Side-chain substitutions in a nanobody against a Nocardia cold shock domain-containing protein

The target is a cold shock domain-containing protein from Nocardia, with the sequence: MHAEGVRTAQGRIWRWNRKRATGIVMSTTDDQIWFGLDSLRGRNFDDINLGDAVEVEYEFAQQDSHSLRAVRITWIDN

The starting nanobody, numbered sequentially along its chain, is: EVQLVESGGGVVQPGGSLRLSCAASGFTISSYFTYWYRQAAGIERELIATISPKGSTGYVDSVKGRFTISRDNSENTMYLQMNSLRAEDTGLYYCARDNRVNFGSVYWGQGTLVTVSS

The predicted pose of the binder on its target:
Amino acid sequence: MHAEGVRTAQGRIWRWNRKRATGIVMSTTDDQIWFGLDSLRGRNFDDINLGDAVEVEYEFAQQDSHSLRAVRITWIDN
Amino acid sequence: EVQLVESGGGVVQPGGSLRLSCAASGFTISSYFTYWYRQAAGIERELIATISPKGSTGYVDSVKGRFTISRDNSENTMYLQMNSLRAEDTGLYYCARDNRVNFGSVYWGQGTLVTVSS
């Protein structure tokens, strides 16, 4: 069991907006998980690409009807 | 056995169109993230398009607006519609599927050659 409200999943970077430092992880369960700068933990923006395999810690955000928000993204480098 | 077989490559003039197919066997194509990659001579393979199990799509900037990834679940086949082709689109095009045992890696097809030349 994770801490209340925090879950983990594997997925891939599906959208990446470098200018806003925001994007979407698409999980292996087809959930869309929004992420912003804080979840990147200082990762070099040049090392963020569409399709990158990641593990994501995320929480349900009380925004519109389907918002999931990343707390931390860790890249899977094989 | 997981297999991915690409087809539809050929020679086309700049501005032309091609539709690539990726026939999947040994798995249900809509149950996995699937991808199109391409490889030009002397360059590493690059991801260009992806489609999720629910049908959500993603593209790299160099192909946005020109290429469309799609899927026909009844045919267990993924497609890449390529319009407004340019010389820099020349290369081998591969479809790929996630490897659920070793996430981060993919199963590859054998590739289909696209040549854009006048």
């Amino acid at each position: 069991m994770h801490a209340e409200g925090v879950r983990t999943a594997q997925g891939r970077i599906w959208r990446w907006n470098r200018k806003r430092a925001t994007g979407i992880v698409m999980s292996t369960t087809d959930d869309q998980i929004w992420f912003g700068l804080d979840s990147l933990r200082g990762r070099n923006f040049d090392d963020i690409n569409l399709g990158d395999a990641v593990e994501v810690e995320y929480e349900f955000a009380q925004q519109d009807s389907h918002s999931l928000r990343a707390v931390r993204i860790t890249w899977i480098d094989n | 056995e997981v297999q991915l077989v690409e087809s539809g490559g050929g020679v086309v003039q700049p501005g032309g169109s091609l539709r690539l197919s990726c026939a999947a066997s040994g798995f249900t194509i809509s149950s996995y993230f699937t991808y199109w990659y391409r490889q030009a001579a002397g360059i590493e393979r690059e991801l260009i398009a992806t489609i999720s199990p629910k049908g959500s799509t993603g593209y790299v900037d160099s192909v946005k607006g020109r290429f469309t990834i799609s899927r026909d679940n009844s045919e267990n086949t993924m497609y890449l519609q390529m319009n407004s082709l340019r010389a820099e689109d020349t290369g081998l095009y591969y479809c790929a599927r996630d490897n659920r045992v070793n996430f981060g890696s993919v199963y590859w097809g054998q590739g289909t050659l696209v040549t854009v030349s006048s």

All structures and binding outcomes described here are predictions from computed models of the complex, not measurements.

The first design carries F103A in CDR3 and is predicted to destabilize the complex. In the starting nanobody, the phenyl ring lies against target Q10, G11, T28, A53 and I76. Alanine has too little side chain to cover such a patch, although the variant cannot be modelled reliably enough to show its contacts. The starting sequence remains the baseline, the best design so far.

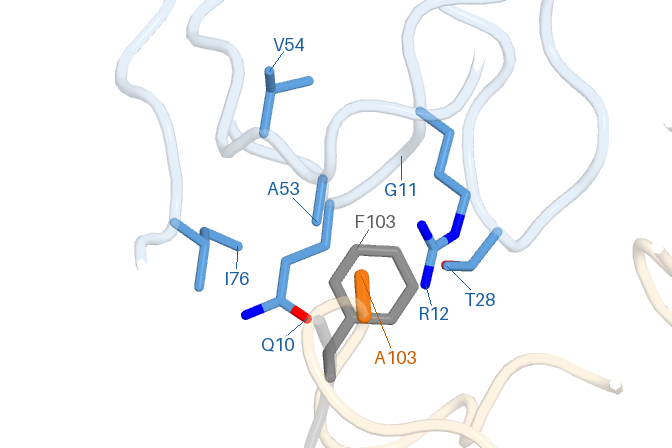
F103A is shown near target Q10, G11, T28, A53 and I76, with the old side chain gray, the new one orange and target residues blue. Only one of the repeated predictions is pictured each time, with dashes for its possible hydrogen bonds; the text goes by what most predictions agree on, which may be fewer bonds.

Combining Y35E in CDR1 with G104V in CDR3 is also predicted to destabilize the complex. Y35 packs against target R12 and hydrogen bonds to it, while G104 only grazes target R12, A53 and N78. Glutamate might seem a natural partner for arginine, but no dependable binding geometry emerges, and the two substitutions cannot be judged separately.

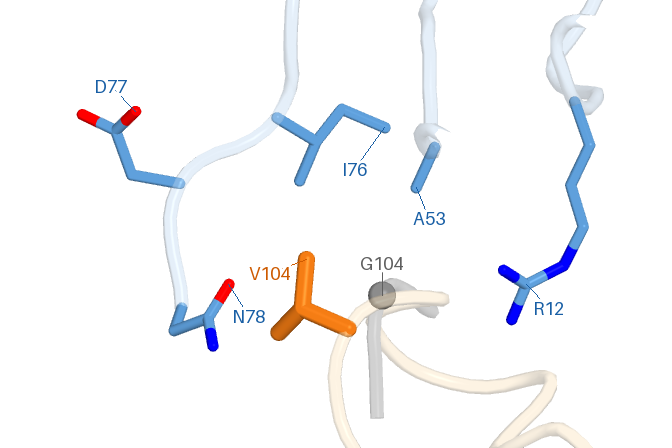
G104V is shown with target R12, A53, I76, D77 and N78.

G58A in CDR2 is predicted to stabilize the complex and enters the baseline. Glycine scarcely reaches target W14, whereas alanine packs against it, and binder S52 gains a contact with the same tryptophan. The added methyl group probably fills a small gap beside the indole ring.

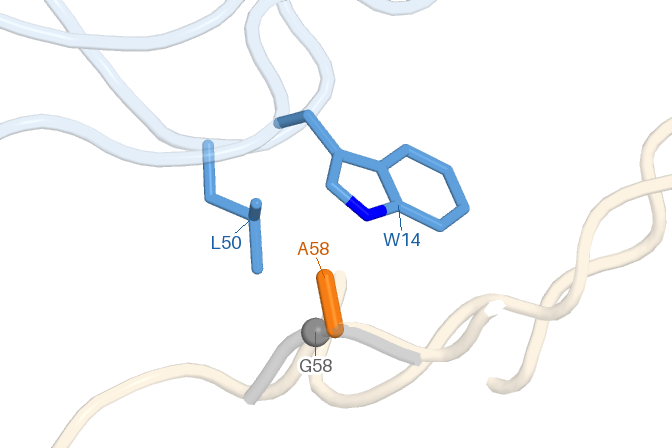
G58A is shown with target W14 and L50.

On this new baseline, G104R in CDR3 lowers predicted stability. Arginine turns a glancing approach to the target into packing against its I76, but binder F103 loses a backbone hydrogen bond to target N78. Accommodating the long side chain may disturb the neighbouring backbone.

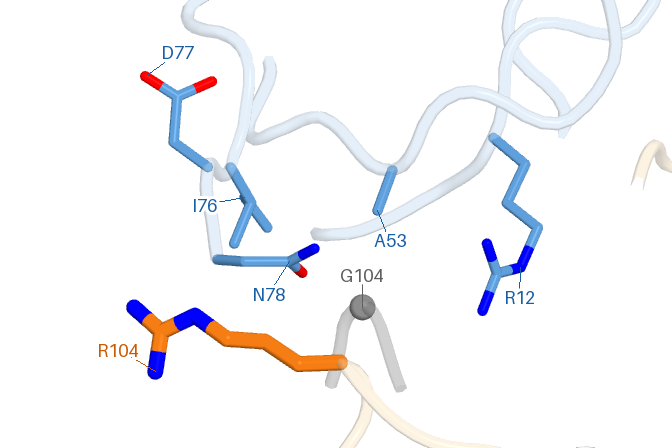
G104R is shown with target R12, A53, I76 and N78.

Together, F33G in CDR1 and S56Y in CDR2 are predicted to stabilize the complex, and both are carried forward. F33 lies against target W14, M26, S27 and T28, and glycine keeps no lasting contact with any of them. At position 56, serine touches target W14, while tyrosine reaches both W14 and M26. The new ring may take over part of the nonpolar surface vacated by the old one, but this design does not isolate either contribution.

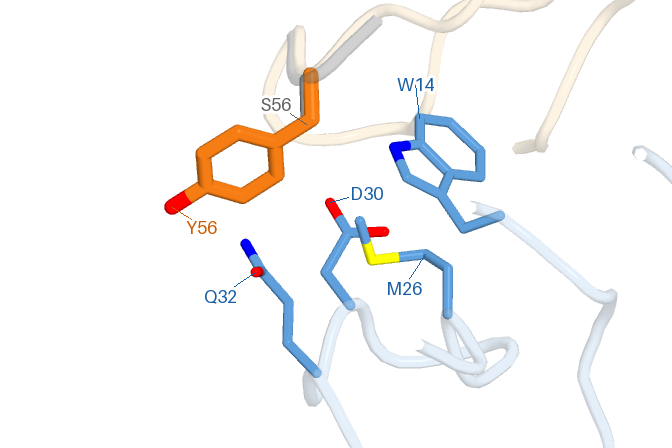
S56Y is shown with target W14, M26, D30 and Q32.

The CDR3 substitution G104P is predicted to destabilize the complex. Where glycine makes only faint contact, proline packs against target A53 and I76 and forms a backbone hydrogen bond to target R12. Binder R100 also gains a hydrogen bond to the backbone of target T28. These gains do not explain the result, though the loop may need the conformational freedom of glycine.

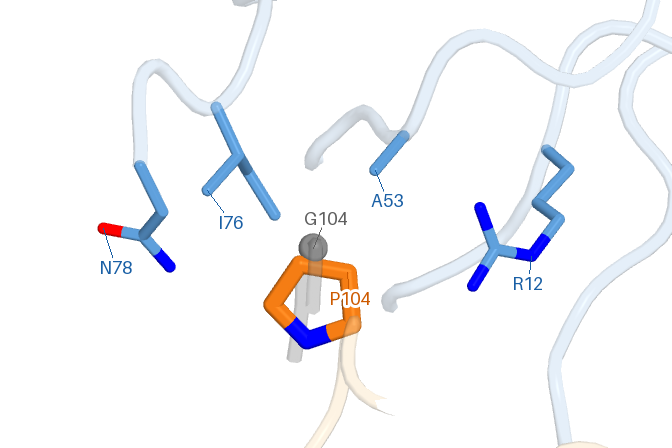
G104P is shown with target R12, A53, I76 and N78.

R100L, also in CDR3, is predicted to stabilize the complex and joins the baseline. Arginine only brushes target T28, whereas leucine packs against it. A compact hydrophobic side chain plausibly suits the threonine methyl group better than a long, charged one that is costly to remove from water.

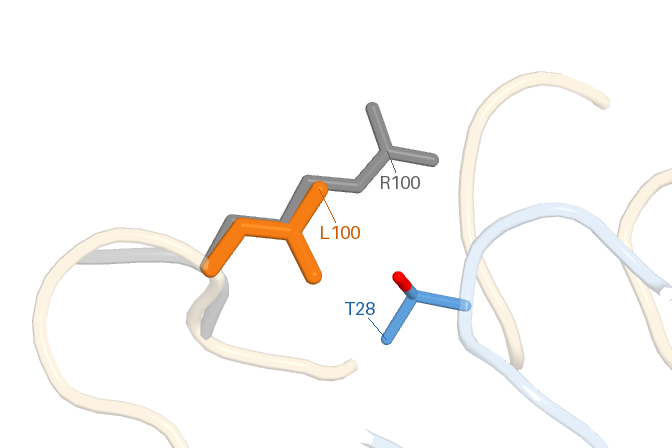
R100L is shown with target T28.

With G104A, the complex is predicted to be less stable. Like glycine, alanine only skims the target, here at A53, I76 and D77, and binder F103 gains a backbone hydrogen bond to target R12. The contacts offer no clear cause. Since alanine, proline and arginine all fall short, CDR3 may depend on a backbone shape most accessible to glycine.

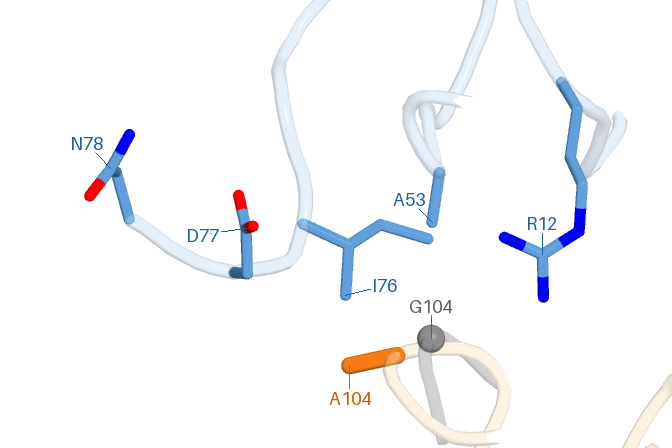
G104A is shown with target R12, A53, I76 and D77.

F103I is predicted to destabilize the complex strongly. Isoleucine retains contact with target Q10, G11, T28 and A53 and makes a backbone hydrogen bond to R12, but the ring's packing against R12 and I76 disappears. Binder Y56 also loses the contact it makes with target D30 in the baseline. Hydrophobicity alone appears insufficient at position 103, where a shorter, branched side chain does not span the patch.

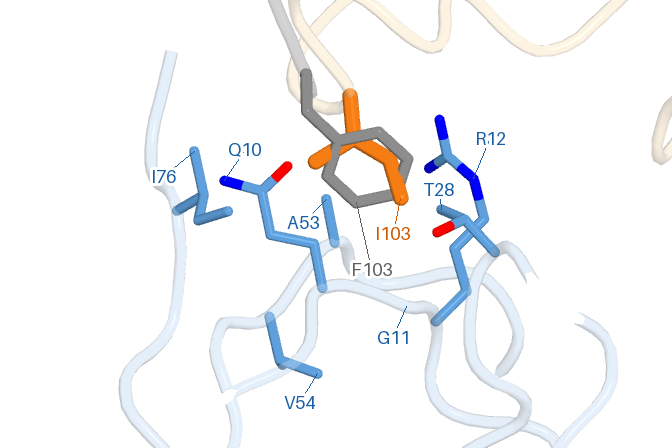
F103I is shown with target Q10, G11, R12, T28, A53 and I76.

A large predicted destabilization follows K54T in CDR2. Lysine packs against target D30 and forms a backbone hydrogen bond to it. Threonine preserves both interactions and adds a hydrogen bond, although binder Y56 no longer touches D30. The cost may come from that lost packing or from removing a positive charge near the aspartate, even though lysine forms no salt bridge in the model.

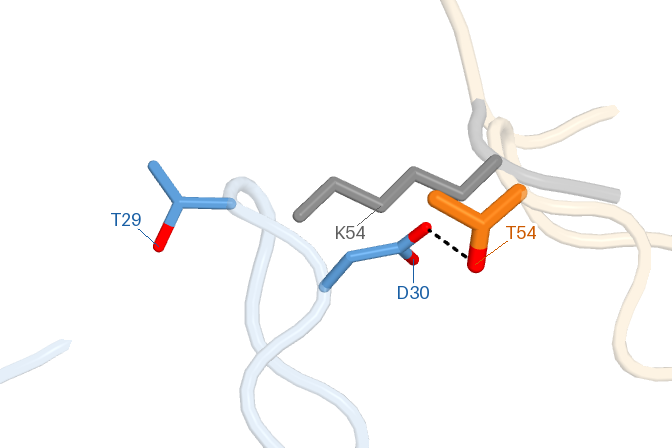
K54T is shown with target T29 and D30.

The design pairing D98N with F103M, both in CDR3, is predicted to destabilize the complex greatly. The salt bridge from D98 to target R12 becomes a hydrogen bond from a neutral amide. Methionine packs against target Q10, G11, R12 and T28 but misses A53 and I76, and binder Y56 loses target D30. New backbone hydrogen bonds from binder M103 and S105 to R12 apparently do not compensate. Either substitution, or both, could be responsible.

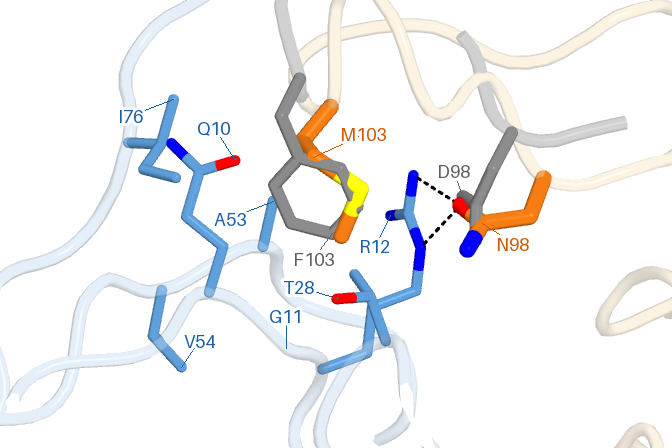
F103M and D98N are shown with target Q10, G11, R12, T28, A53 and I76.

F103S sharply reduces the predicted stability of the complex. The model is too uncertain to assign contacts to serine, but a small polar group is unlikely to replace a ring that covers target Q10, G11, R12, T28, A53 and I76. The variants at this position together suggest a need for broad aromatic packing.

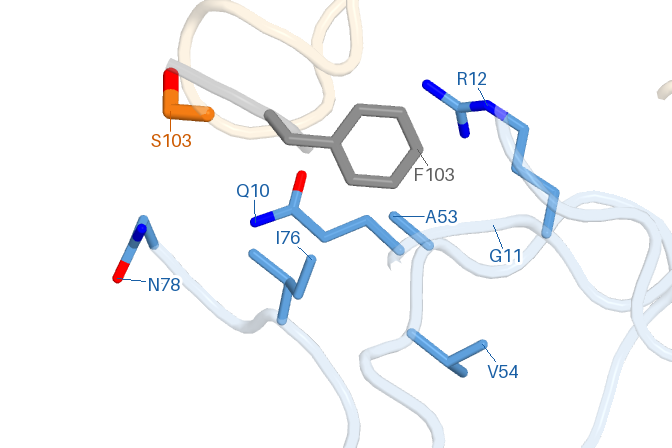
F103S is shown with target Q10, G11, R12, A53 and I76.

D98Q alone is predicted to destabilize the complex severely. The salt bridge to target R12 is gone, glutamine makes only marginal contact with target T28, and binder Y56 loses its packing against target D30. Both amides tried here remove the negative charge, which points to the carboxylate as the important feature.

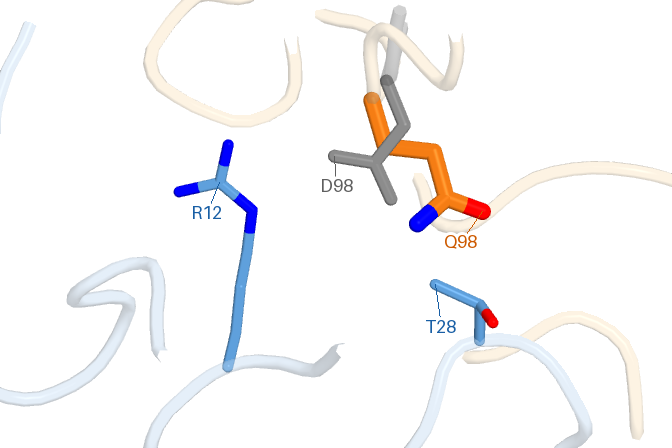
D98Q is shown with target R12 and T28.

S105T in CDR3 leaves predicted stability essentially unchanged, and the baseline keeps serine. Serine lightly touches target R12 and N78, and threonine grazes only R12. At this peripheral position, an extra methyl group seems to matter little.

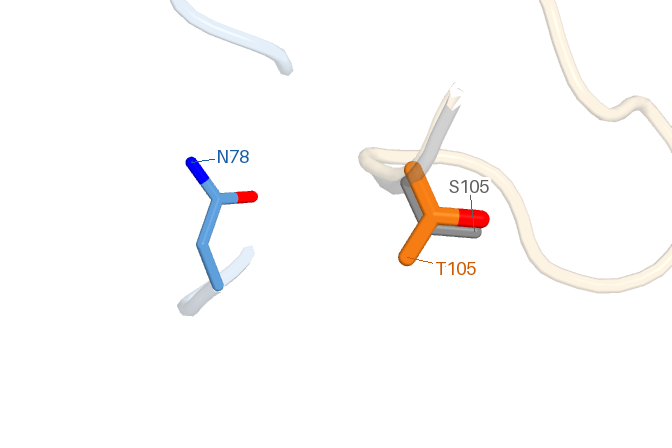
S105T is shown with target N78.

In CDR2, Y56I is predicted to destabilize the complex. Isoleucine still packs against target W14 and M26 but, unlike tyrosine, does not reach D30. The longer ring with its polar tip probably fits better where a nonpolar surface meets an acidic residue.

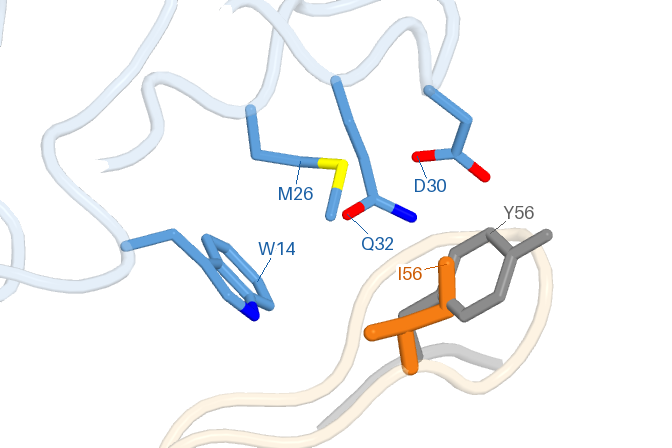
Y56I is shown with target W14, M26, D30 and Q32.

K54A is predicted to make the complex much less stable. Alanine keeps the backbone hydrogen bond and packing with target D30, while binder Y56 again loses contact with that residue. The parallel with threonine suggests that the charge or length of lysine matters in a way its direct contacts do not reveal.

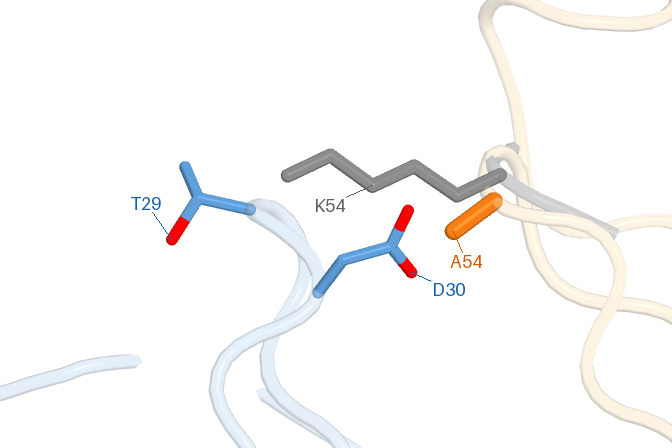
K54A is shown with target T29 and D30.

V106G in CDR3 is predicted to destabilize the complex. Valine hardly reaches target R12, and glycine has no persistent target contact. Elsewhere, binder A58 gains packing against target L50, while binder Y56 loses target D30. With so little direct contact, valine may act mainly by supporting the shape of the loop.

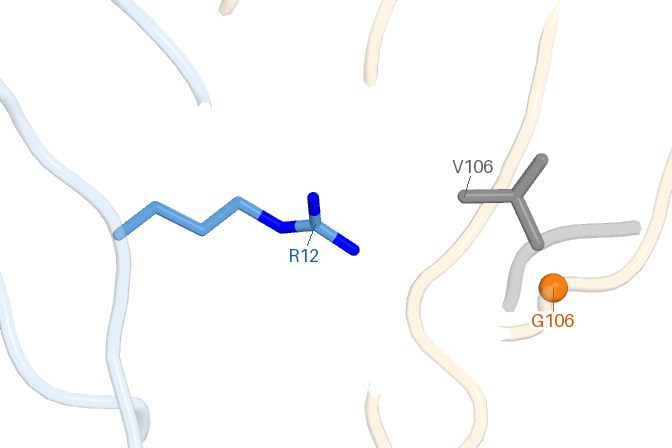
V106G is shown with target R12.

The best design overall carries F33G, S56Y, G58A and R100L. It is predicted to form a far more stable complex than the starting nanobody, with moderate confidence in the modelled interface.

Its sequence is: EVQLVESGGGVVQPGGSLRLSCAASGFTISSYGTYWYRQAAGIERELIATISPKGYTAYVDSVKGRFTISRDNSENTMYLQMNSLRAEDTGLYYCARDNLVNFGSVYWGQGTLVTVSS

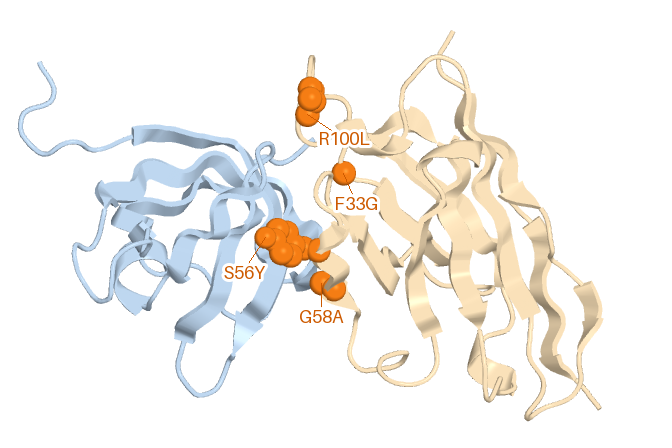
The whole final complex is shown with the target pale blue, the binder pale orange and the side chains that differ from the start as orange spheres.

The predictions favor a binder that covers the target's exposed strands with well-fitted side chains and complements its charges. In CDR3, this means aromatic F103 across the patch that includes target Q10, A53 and I76, hydrophobic L100 against target T28, and acidic D98 paired with target R12, which Y35 of CDR1 also engages. In CDR2, small A58 joins T50 and S52 around target W14, Y56 extends across target W14, M26 and D30, and lysine is preferred at position 54 beside D30. Framework L47 and V60 cover target L50, although neither is varied here.

The predictions disfavor replacing the ring at 103, removing the charge at 54 or 98, shortening Y56, stripping the side chain from V106 or adding one to G104. Extra hydrogen bonds do not make up for such changes in these models, whereas each predicted improvement includes new packing against target W14, M26 or T28.